Mutational analysis of a minibinder against a Bacteroidota galectin domain

The surface covered by the binder consisted of several strands and their adjoining loops on a galectin domain-containing protein from Bacteroidota. It presented exposed aromatic and aliphatic side chains interspersed with charged ones. The binder was a helical miniprotein of 71 residues.

Target sequence: MIEGEKYTEDVKTYFNYLITEFGFRMSNEKIRCNAFYDLQYSDGNRIVSVSYENIEDYLQVIVYMLQNGKLPDYDDKTKTLHLNRLNAQVMSIIDRNEIGLNNEFIVKFNPKLEIEKQWLKSAKELRLCLKHFKEIQ

Starting binder sequence: QEKLSEEESERFVAFFKHLIELYENRPSSAVRLFEEFLEENGGTLVDRMPYKVKSYYYRFLNLYEHYLQSQ

A model of the two together, with the target as the first chain:
Amino acid sequence: MIEGEKYTEDVKTYFNYLITEFGFRMSNEKIRCNAFYDLQYSDGNRIVSVSYENIEDYLQVIVYMLQNGKLPDYDDKTKTLHLNRLNAQVMSIIDRNEIGLNNEFIVKFNPKLEIEKQWLKSAKELRLCLKHFKEIQ
Amino acid sequence: QEKLSEEESERFVAFFKHLIELYENRPSSAVRLFEEFLEENGGTLVDRMPYKVKSYYYRFLNLYEHYLQSQ
């Protein structure tokens, strides 16, 4: 079980590139007991949701494409973009050298827990997807 | 205020997991079932939930709040 303060600290650290590289800012933070957490970032056109459920140890990363400032329908496959689909799309078009360069992203962090390594991996994957976002959307 | 029994808790966990899965492709259907559930169970339901039930409840509540913001 991961406490909300630890989750928040780690996600803000690993996903800080959303702010510094892509012009996002934190737009919402939900900490519901020690059970479910969701941190959201917005750039005015998109929302990145980084959510975690403590029972199944499951991190979910979703990019929502806003329509006139509104969230899209969750089942809209063109506007509700799950990380695993984005990652599959970017991996079909990118240069292998770029994968290697993006892997250097994680060298500057020192996660101690196996779950933190999984969170960092998701952050790394999203970073590459965002760099190529126009090409895969 | 009585906590949910073990049997009730298992049923609620199964129900919320079903709602989470259903929401993926049929969000309005999942929301309708959730609203019916809330109507049947009243306003103090969360206080009766053990931690495991709360975890799945909050996971779906987050999707429900998304639904409301997408309307």

The binder's fourth helix ran across this surface. Its first turns lay against target N34, A35 and I55, its middle crossed target F36 beside the basic residues K30 and R32, and its far end reached target Y64, L71 and Y74. The first and second helices touched the target loop bearing Y74, D75 and K77.

All structures and outcomes were computed rather than measured, with each effect inferred by comparing the predicted interfaces of two designs. Every mutant was built from, and judged against, the best design so far, termed the baseline. Mutated positions always refer to the binder.

1. The first mutant combined Y to F at position 23, Y to L at position 51, L to Y at position 63 and H to Y at position 66, and was predicted to boost binding greatly. F23 still rested on target Y74, while L51 gave up a hydrogen bond to the target N34 backbone and reached M1. Y63 added a hydrogen bond to target Q60, and Y66 added packing against target P72. Binder E24 also gained a backbone hydrogen bond to target K77. Fuller coverage of the site may have helped, although no single mutation could be credited. All four were carried forward as the new baseline.

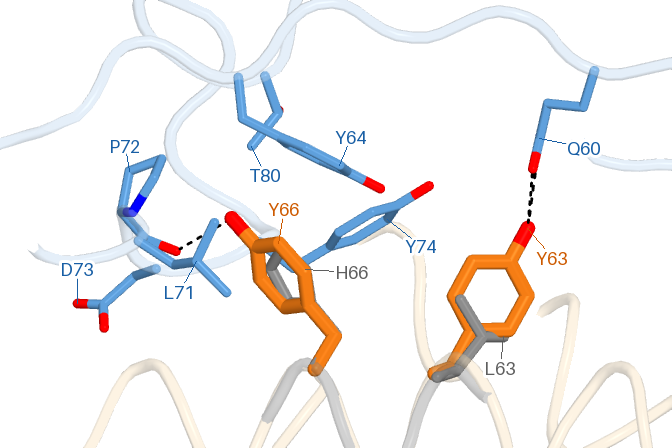
H to Y at position 66 and L to Y at position 63, with old side chains gray, new ones orange and target residues, including Q60, P72 and Y74, blue. Dashes in these pictures mark polar contacts in a single prediction; the text follows the consensus of the predictions, so the two can differ.

2. N to H at position 62 left predicted binding essentially unchanged. Asparagine had hydrogen-bonded to target K30 and D38 while lying on F36, whereas histidine simply packed against F36 and D38. The added packing may have offset the lost polar contacts. The baseline kept N62.

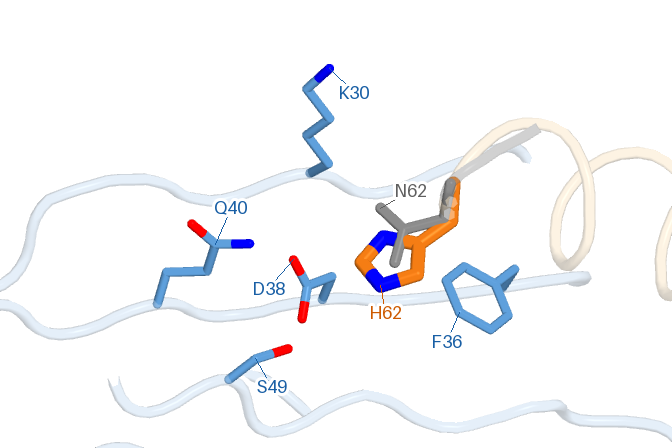
N to H at position 62, beside target K30, F36 and D38.

3. Together, L to K at position 51, R to K at position 59, Y to Q at position 63 and Y to H at position 66 were predicted to weaken binding severely. K51 retained target M1 but left N34, A35 and I55, and K59 lost target Y58. Q63 no longer bonded to target Q60 and only grazed Y74, while H66 stopped packing on target P72. Binder E24 also lost its bonds to target K77. The losses were too widespread to assign to one mutation, and none was kept.

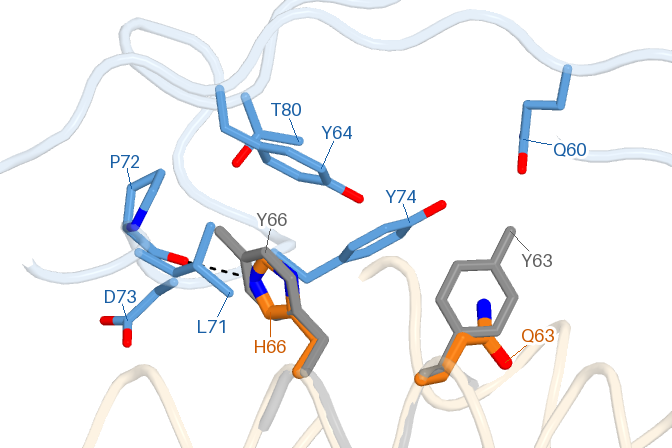
Y to H at position 66 and Y to Q at position 63, with target Q60, P72 and Y74.

4. Y to F at position 66 was predicted to diminish binding sharply. Without its hydroxyl, the ring lost the hydrogen bond to the target P72 backbone. It stayed on target Y64 and L71, but left P72 and Y74 and met Q40 instead. This suggested that a large ring lacking a polar anchor settled in a less favorable position.

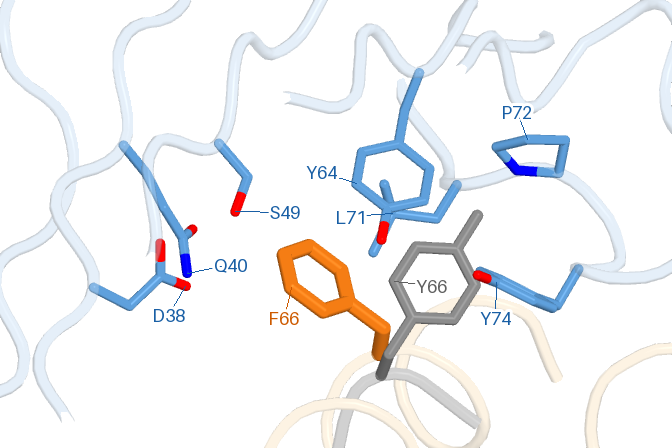
Y to F at position 66, among target Q40, Y64, L71, P72 and Y74.

5. Mutation of E to S at position 65 was predicted to weaken binding greatly. Glutamate had formed salt bridges with target K30 and R32, whereas the short, neutral serine scarcely reached K30. The basic patch appeared to favor a negative charge on a side chain long enough to meet it.

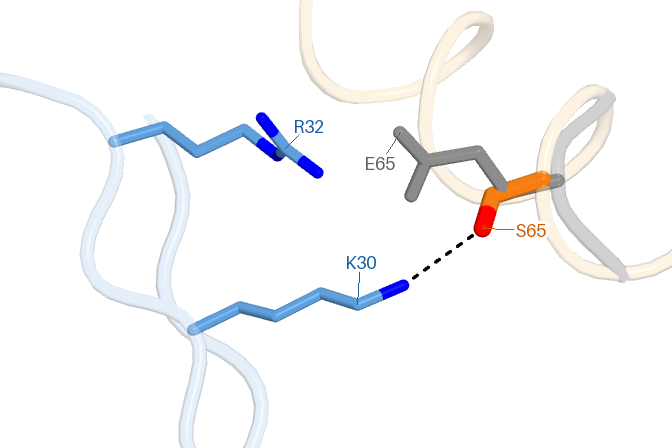
E to S at position 65, facing target K30 and R32.

6. With E to W at position 65, binding was predicted to diminish steeply. The mutant could not be placed reliably on the target, so its contacts were unknown. Tryptophan cannot form the salt bridges that glutamate made with target K30 and R32. Since a small and a large neutral residue both fared poorly, charge was the likely requirement, and E65 stayed.

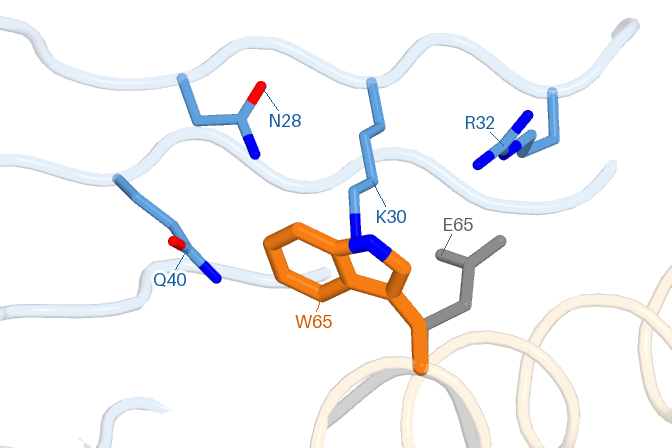
E to W at position 65, with target N28, K30, R32 and Q40.

7. Y to I at position 63 was predicted to weaken binding drastically. Tyrosine had hydrogen-bonded to target Q60 and packed against Y74, but the mutant had no dependable modelled arrangement. Isoleucine is shorter and lacks a polar tip, so it probably could not span those partners.

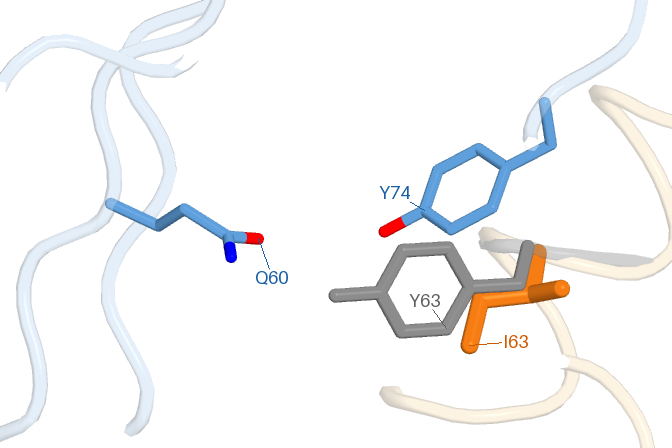
Y to I at position 63, near target Q60 and Y74.

8. A mutant carrying F to L at position 23, R to K at position 59, Y to H at position 66 and Q to R at position 69 was predicted to diminish binding greatly. L23 lost target Y74, and nearby binder E24 and P27 lost contacts with target K77 and D75. K59 formed a salt bridge with target E53 but left target F36 and Y58. H66 gave up packing on target P72, while R69 remained on target L71. Reduced contact with the target's aromatic residues was a plausible cause, though the mutations could not be separated.

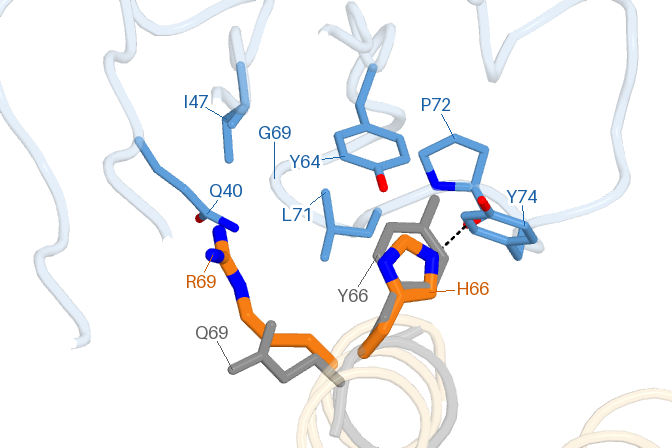
Y to H at position 66 and Q to R at position 69, with target Y64, L71, P72 and Y74.

9. S to L at position 55 was predicted to weaken binding severely. Serine had sat against target I55 and hydrogen-bonded to E53 and the A35 backbone. No trustworthy placement emerged for the mutant. Leucine cannot make those side-chain bonds, and it may also have been too bulky where the helix approached the target backbone.

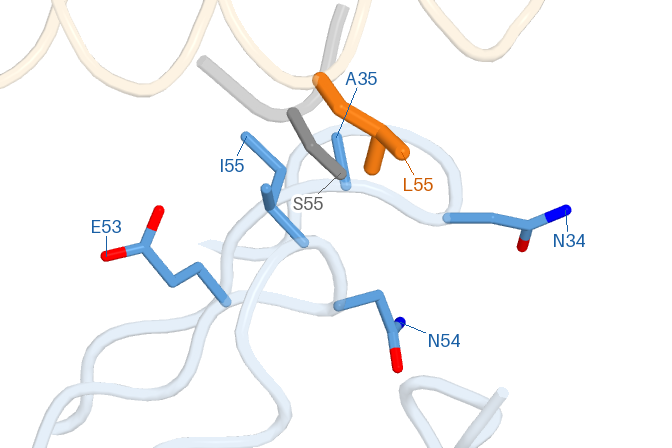
S to L at position 55, beside target A35, E53 and I55.

10. The combination of F to Y at position 23, E to F at position 24, R to K at position 59 and Y to A at position 66 was predicted to diminish binding sharply. Y23 preserved packing on target Y74, but F24 lost the bonds to target K77, and K59 kept only target F36. A66 just brushed target L71, abandoning Y64, P72 and Y74. A new hydrogen bond from binder Y63 to target Y74 apparently did not compensate for these combined losses.

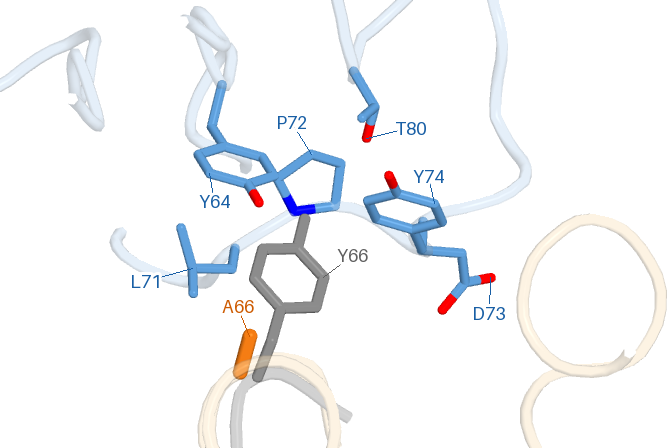
Y to A at position 66, with target Y64, L71, P72 and Y74.

11. On its own, R to K at position 59 was predicted to weaken binding greatly. Arginine had packed against target F36, E53 and Y58, whereas lysine touched only F36. Because the charge was conserved, the difference probably lay in arginine's reach and its flat guanidinium group, which suits aromatic neighbors. This mutation may also have contributed to the outcomes of mutants 3, 8 and 10.

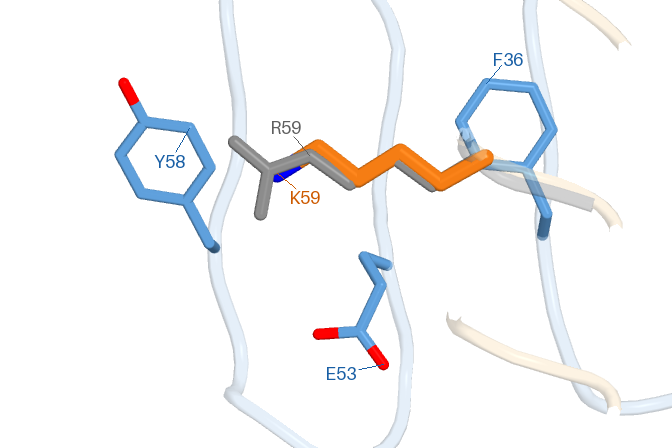
R to K at position 59, among target F36, E53 and Y58.

12. For Y to I at position 58, binding was predicted to diminish steeply. Isoleucine touched the same target residues as tyrosine, namely R32, C33 and F36, so the local contacts did not explain the result. Farther away, binder E24 lost its bonds to target K77, and binder P27 moved from target D75 to Y74. These changes hinted at a shift in how the binder sat.

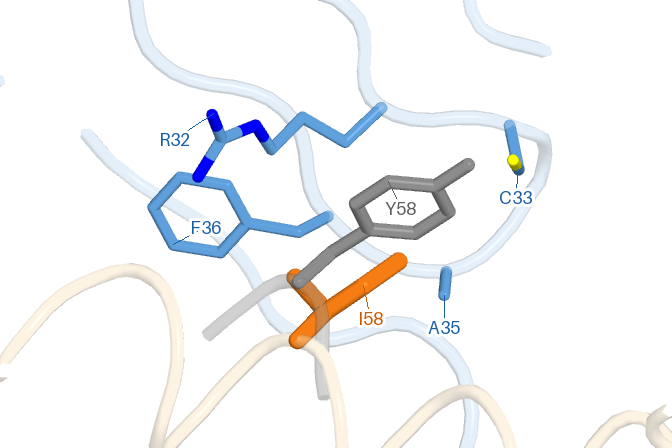
Y to I at position 58, against target R32, C33 and F36.

13. F to Y at position 23, N to D at position 25, L to Y at position 51 and Y to Q at position 63 were jointly predicted to weaken binding severely. Contacts at positions 23 and 25 were unchanged, and Y51 regained a hydrogen bond to the target N34 backbone. Q63, however, lost target Q60 and most of its contact with Y74, while binder E24 lost its bonds to target K77. The resemblance to mutant 3 implicated position 63 without isolating it.

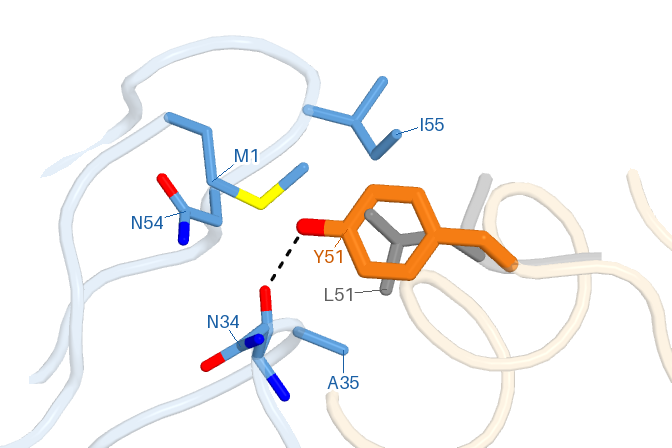
L to Y at position 51, with target M1, N34, A35 and I55.

14. Y to V at position 66 was predicted to strengthen binding. Valine kept the packing on target Y64 and L71 but gave up Y74 and P72, including the hydrogen bond. Meanwhile, the backbones of binder Q69 and target L71 formed a new hydrogen bond. The P72 bond was therefore dispensable, and its loss alone could not account for mutant 4. A compact hydrophobic residue may have let the helix settle against the loop as phenylalanine could not, while offering more surface than alanine. This mutant became the baseline.

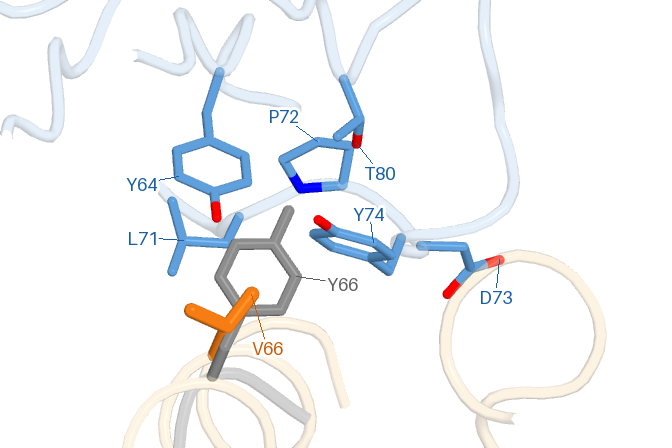
Y to V at position 66, beside target Y64, L71, P72 and Y74.

15. E to Y at position 24 made no appreciable difference to predicted binding. Salt bridges with target K77 and R85 gave way to packing on K77 and H82, while the binder's backbone hydrogen bond to K77 persisted. The two kinds of side-chain contact seemed roughly interchangeable here, and E24 was retained.

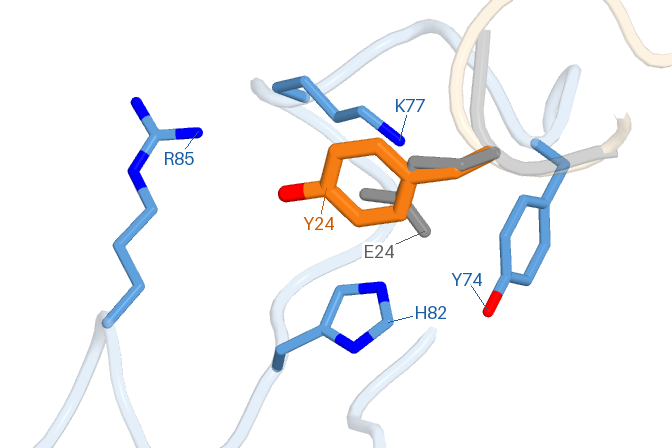
E to Y at position 24, near target K77, H82 and R85.

16. Mutation of Y to R at position 63 was predicted to diminish binding. Arginine preserved the hydrogen bond to target Q60 and the packing on Y74, and added a hydrogen bond to Y74, so its own contacts offered no explanation. The adjacent binder N62 lost its hydrogen bond to target K30, but mutant 2 had tolerated that loss. Y63 was kept.

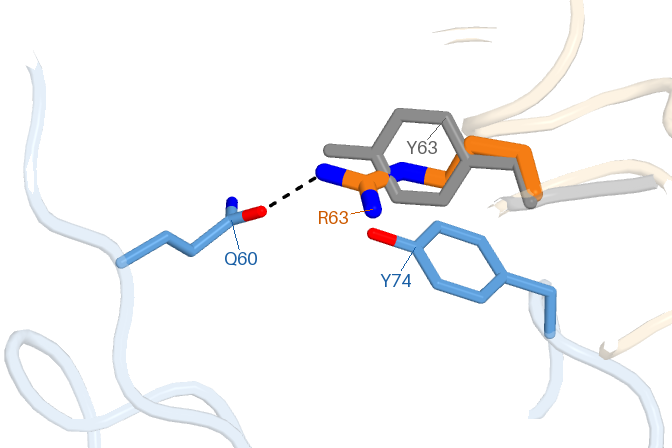
Y to R at position 63, with target Q60 and Y74.

17. A mutant with N to H at position 25, S to N at position 55, Y to K at position 56 and Q to I at position 69 was predicted to weaken binding greatly. H25 remained peripheral, and N55 kept a hydrogen bond to target E53 but lost A35. K56 exchanged contacts with target E56 for a salt bridge to E53, and I69 disengaged from target L71. Binder R59 left target Y58 for polar contacts with target S51, E53 and Q60. The new polar interactions apparently did not repay the lost packing, though no one mutation could be blamed.

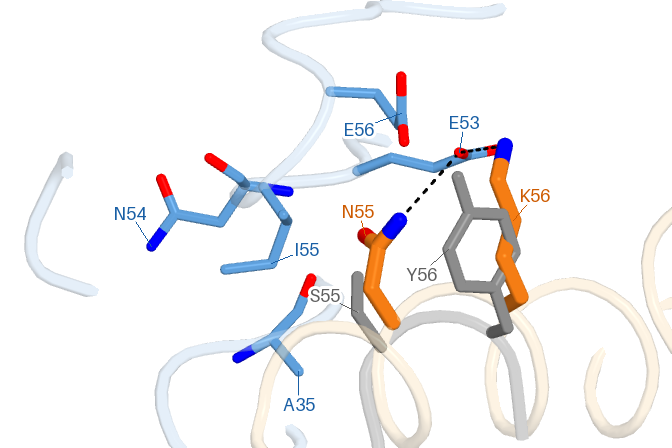
S to N at position 55 and Y to K at position 56, with target A35, E53, I55 and E56.

18. Y to P at position 58 was predicted to diminish binding drastically. Tyrosine had lain against target R32 and F36, whereas the mutant's position on the target was uncertain. Proline removed the aromatic ring and, lacking a backbone amide hydrogen, probably disrupted the main binding helix.

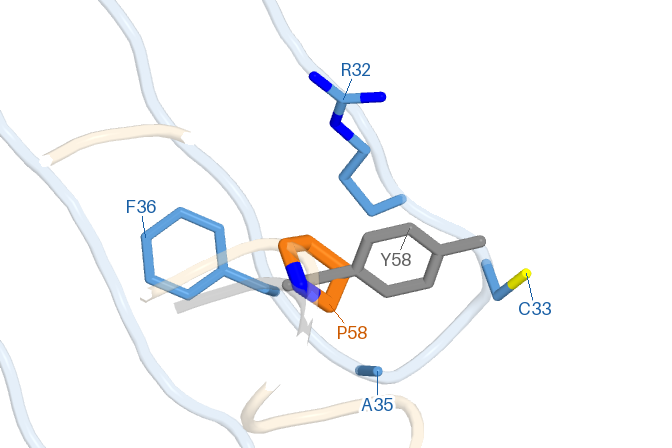
Y to P at position 58, laid onto the earlier design's pose beside target R32, C33 and F36.

19. Q to E at position 69 was predicted to weaken binding. Glutamate still packed against target L71, but the hydrogen bond between their backbones disappeared. Since the side chains are similar in shape, the added charge may have displaced the end of the helix. The baseline kept Q69.

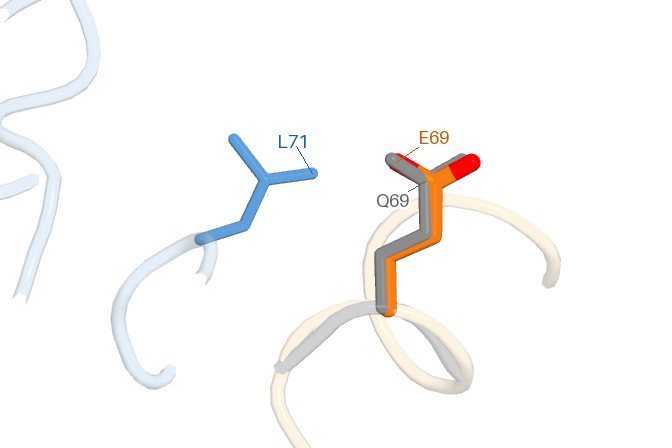
Q to E at position 69, against target L71.

The best design overall was mutant 14, which was predicted to bind far more strongly than the starting design and had a confidently modelled interface. Relative to the start, it carried Y to F at position 23, Y to L at position 51, L to Y at position 63 and H to V at position 66.

Final binder sequence: QEKLSEEESERFVAFFKHLIELFENRPSSAVRLFEEFLEENGGTLVDRMPLKVKSYYYRFLNYYEVYLQSQ

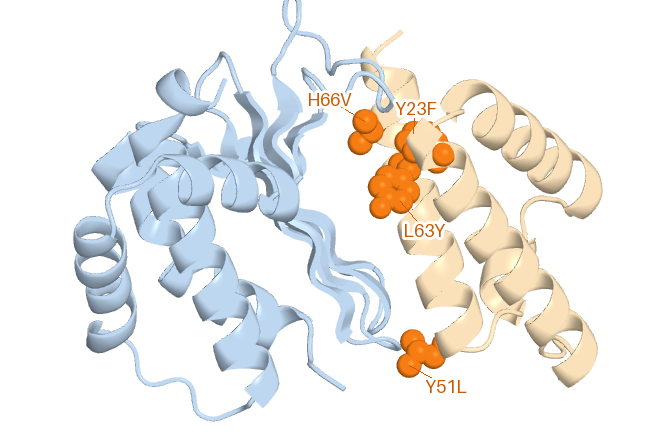
The whole final complex, with the target pale blue, the binder pale orange and side chains that differ from the start as orange spheres.

The predictions favored an interface carried by an unbroken fourth helix. At its center, they preferred a small, polar serine at position 55 beside target A35 and E53, tyrosine at 58 against target R32 and F36, and arginine at 59 across target F36, E53 and Y58. Farther along, they favored tyrosine at 63 to span target Q60 and Y74, glutamate at 65 to meet target K30 and R32, a compact valine at 66 on target Y64 and L71, and neutral glutamine at 69 beside target L71. Binder F23, L51 and Y56 supplied surrounding packing but were varied only in combination, while positions 24 and 62 tolerated tyrosine and histidine, respectively.

The predictions disfavored hydrophobic bulk at position 55, isoleucine or proline at 58, isoleucine or arginine at 63, and loss of the negative charge at 65. Even seemingly conservative choices, namely lysine at 59, phenylalanine in place of tyrosine at 66 and glutamate at 69, were predicted to weaken binding to this surface.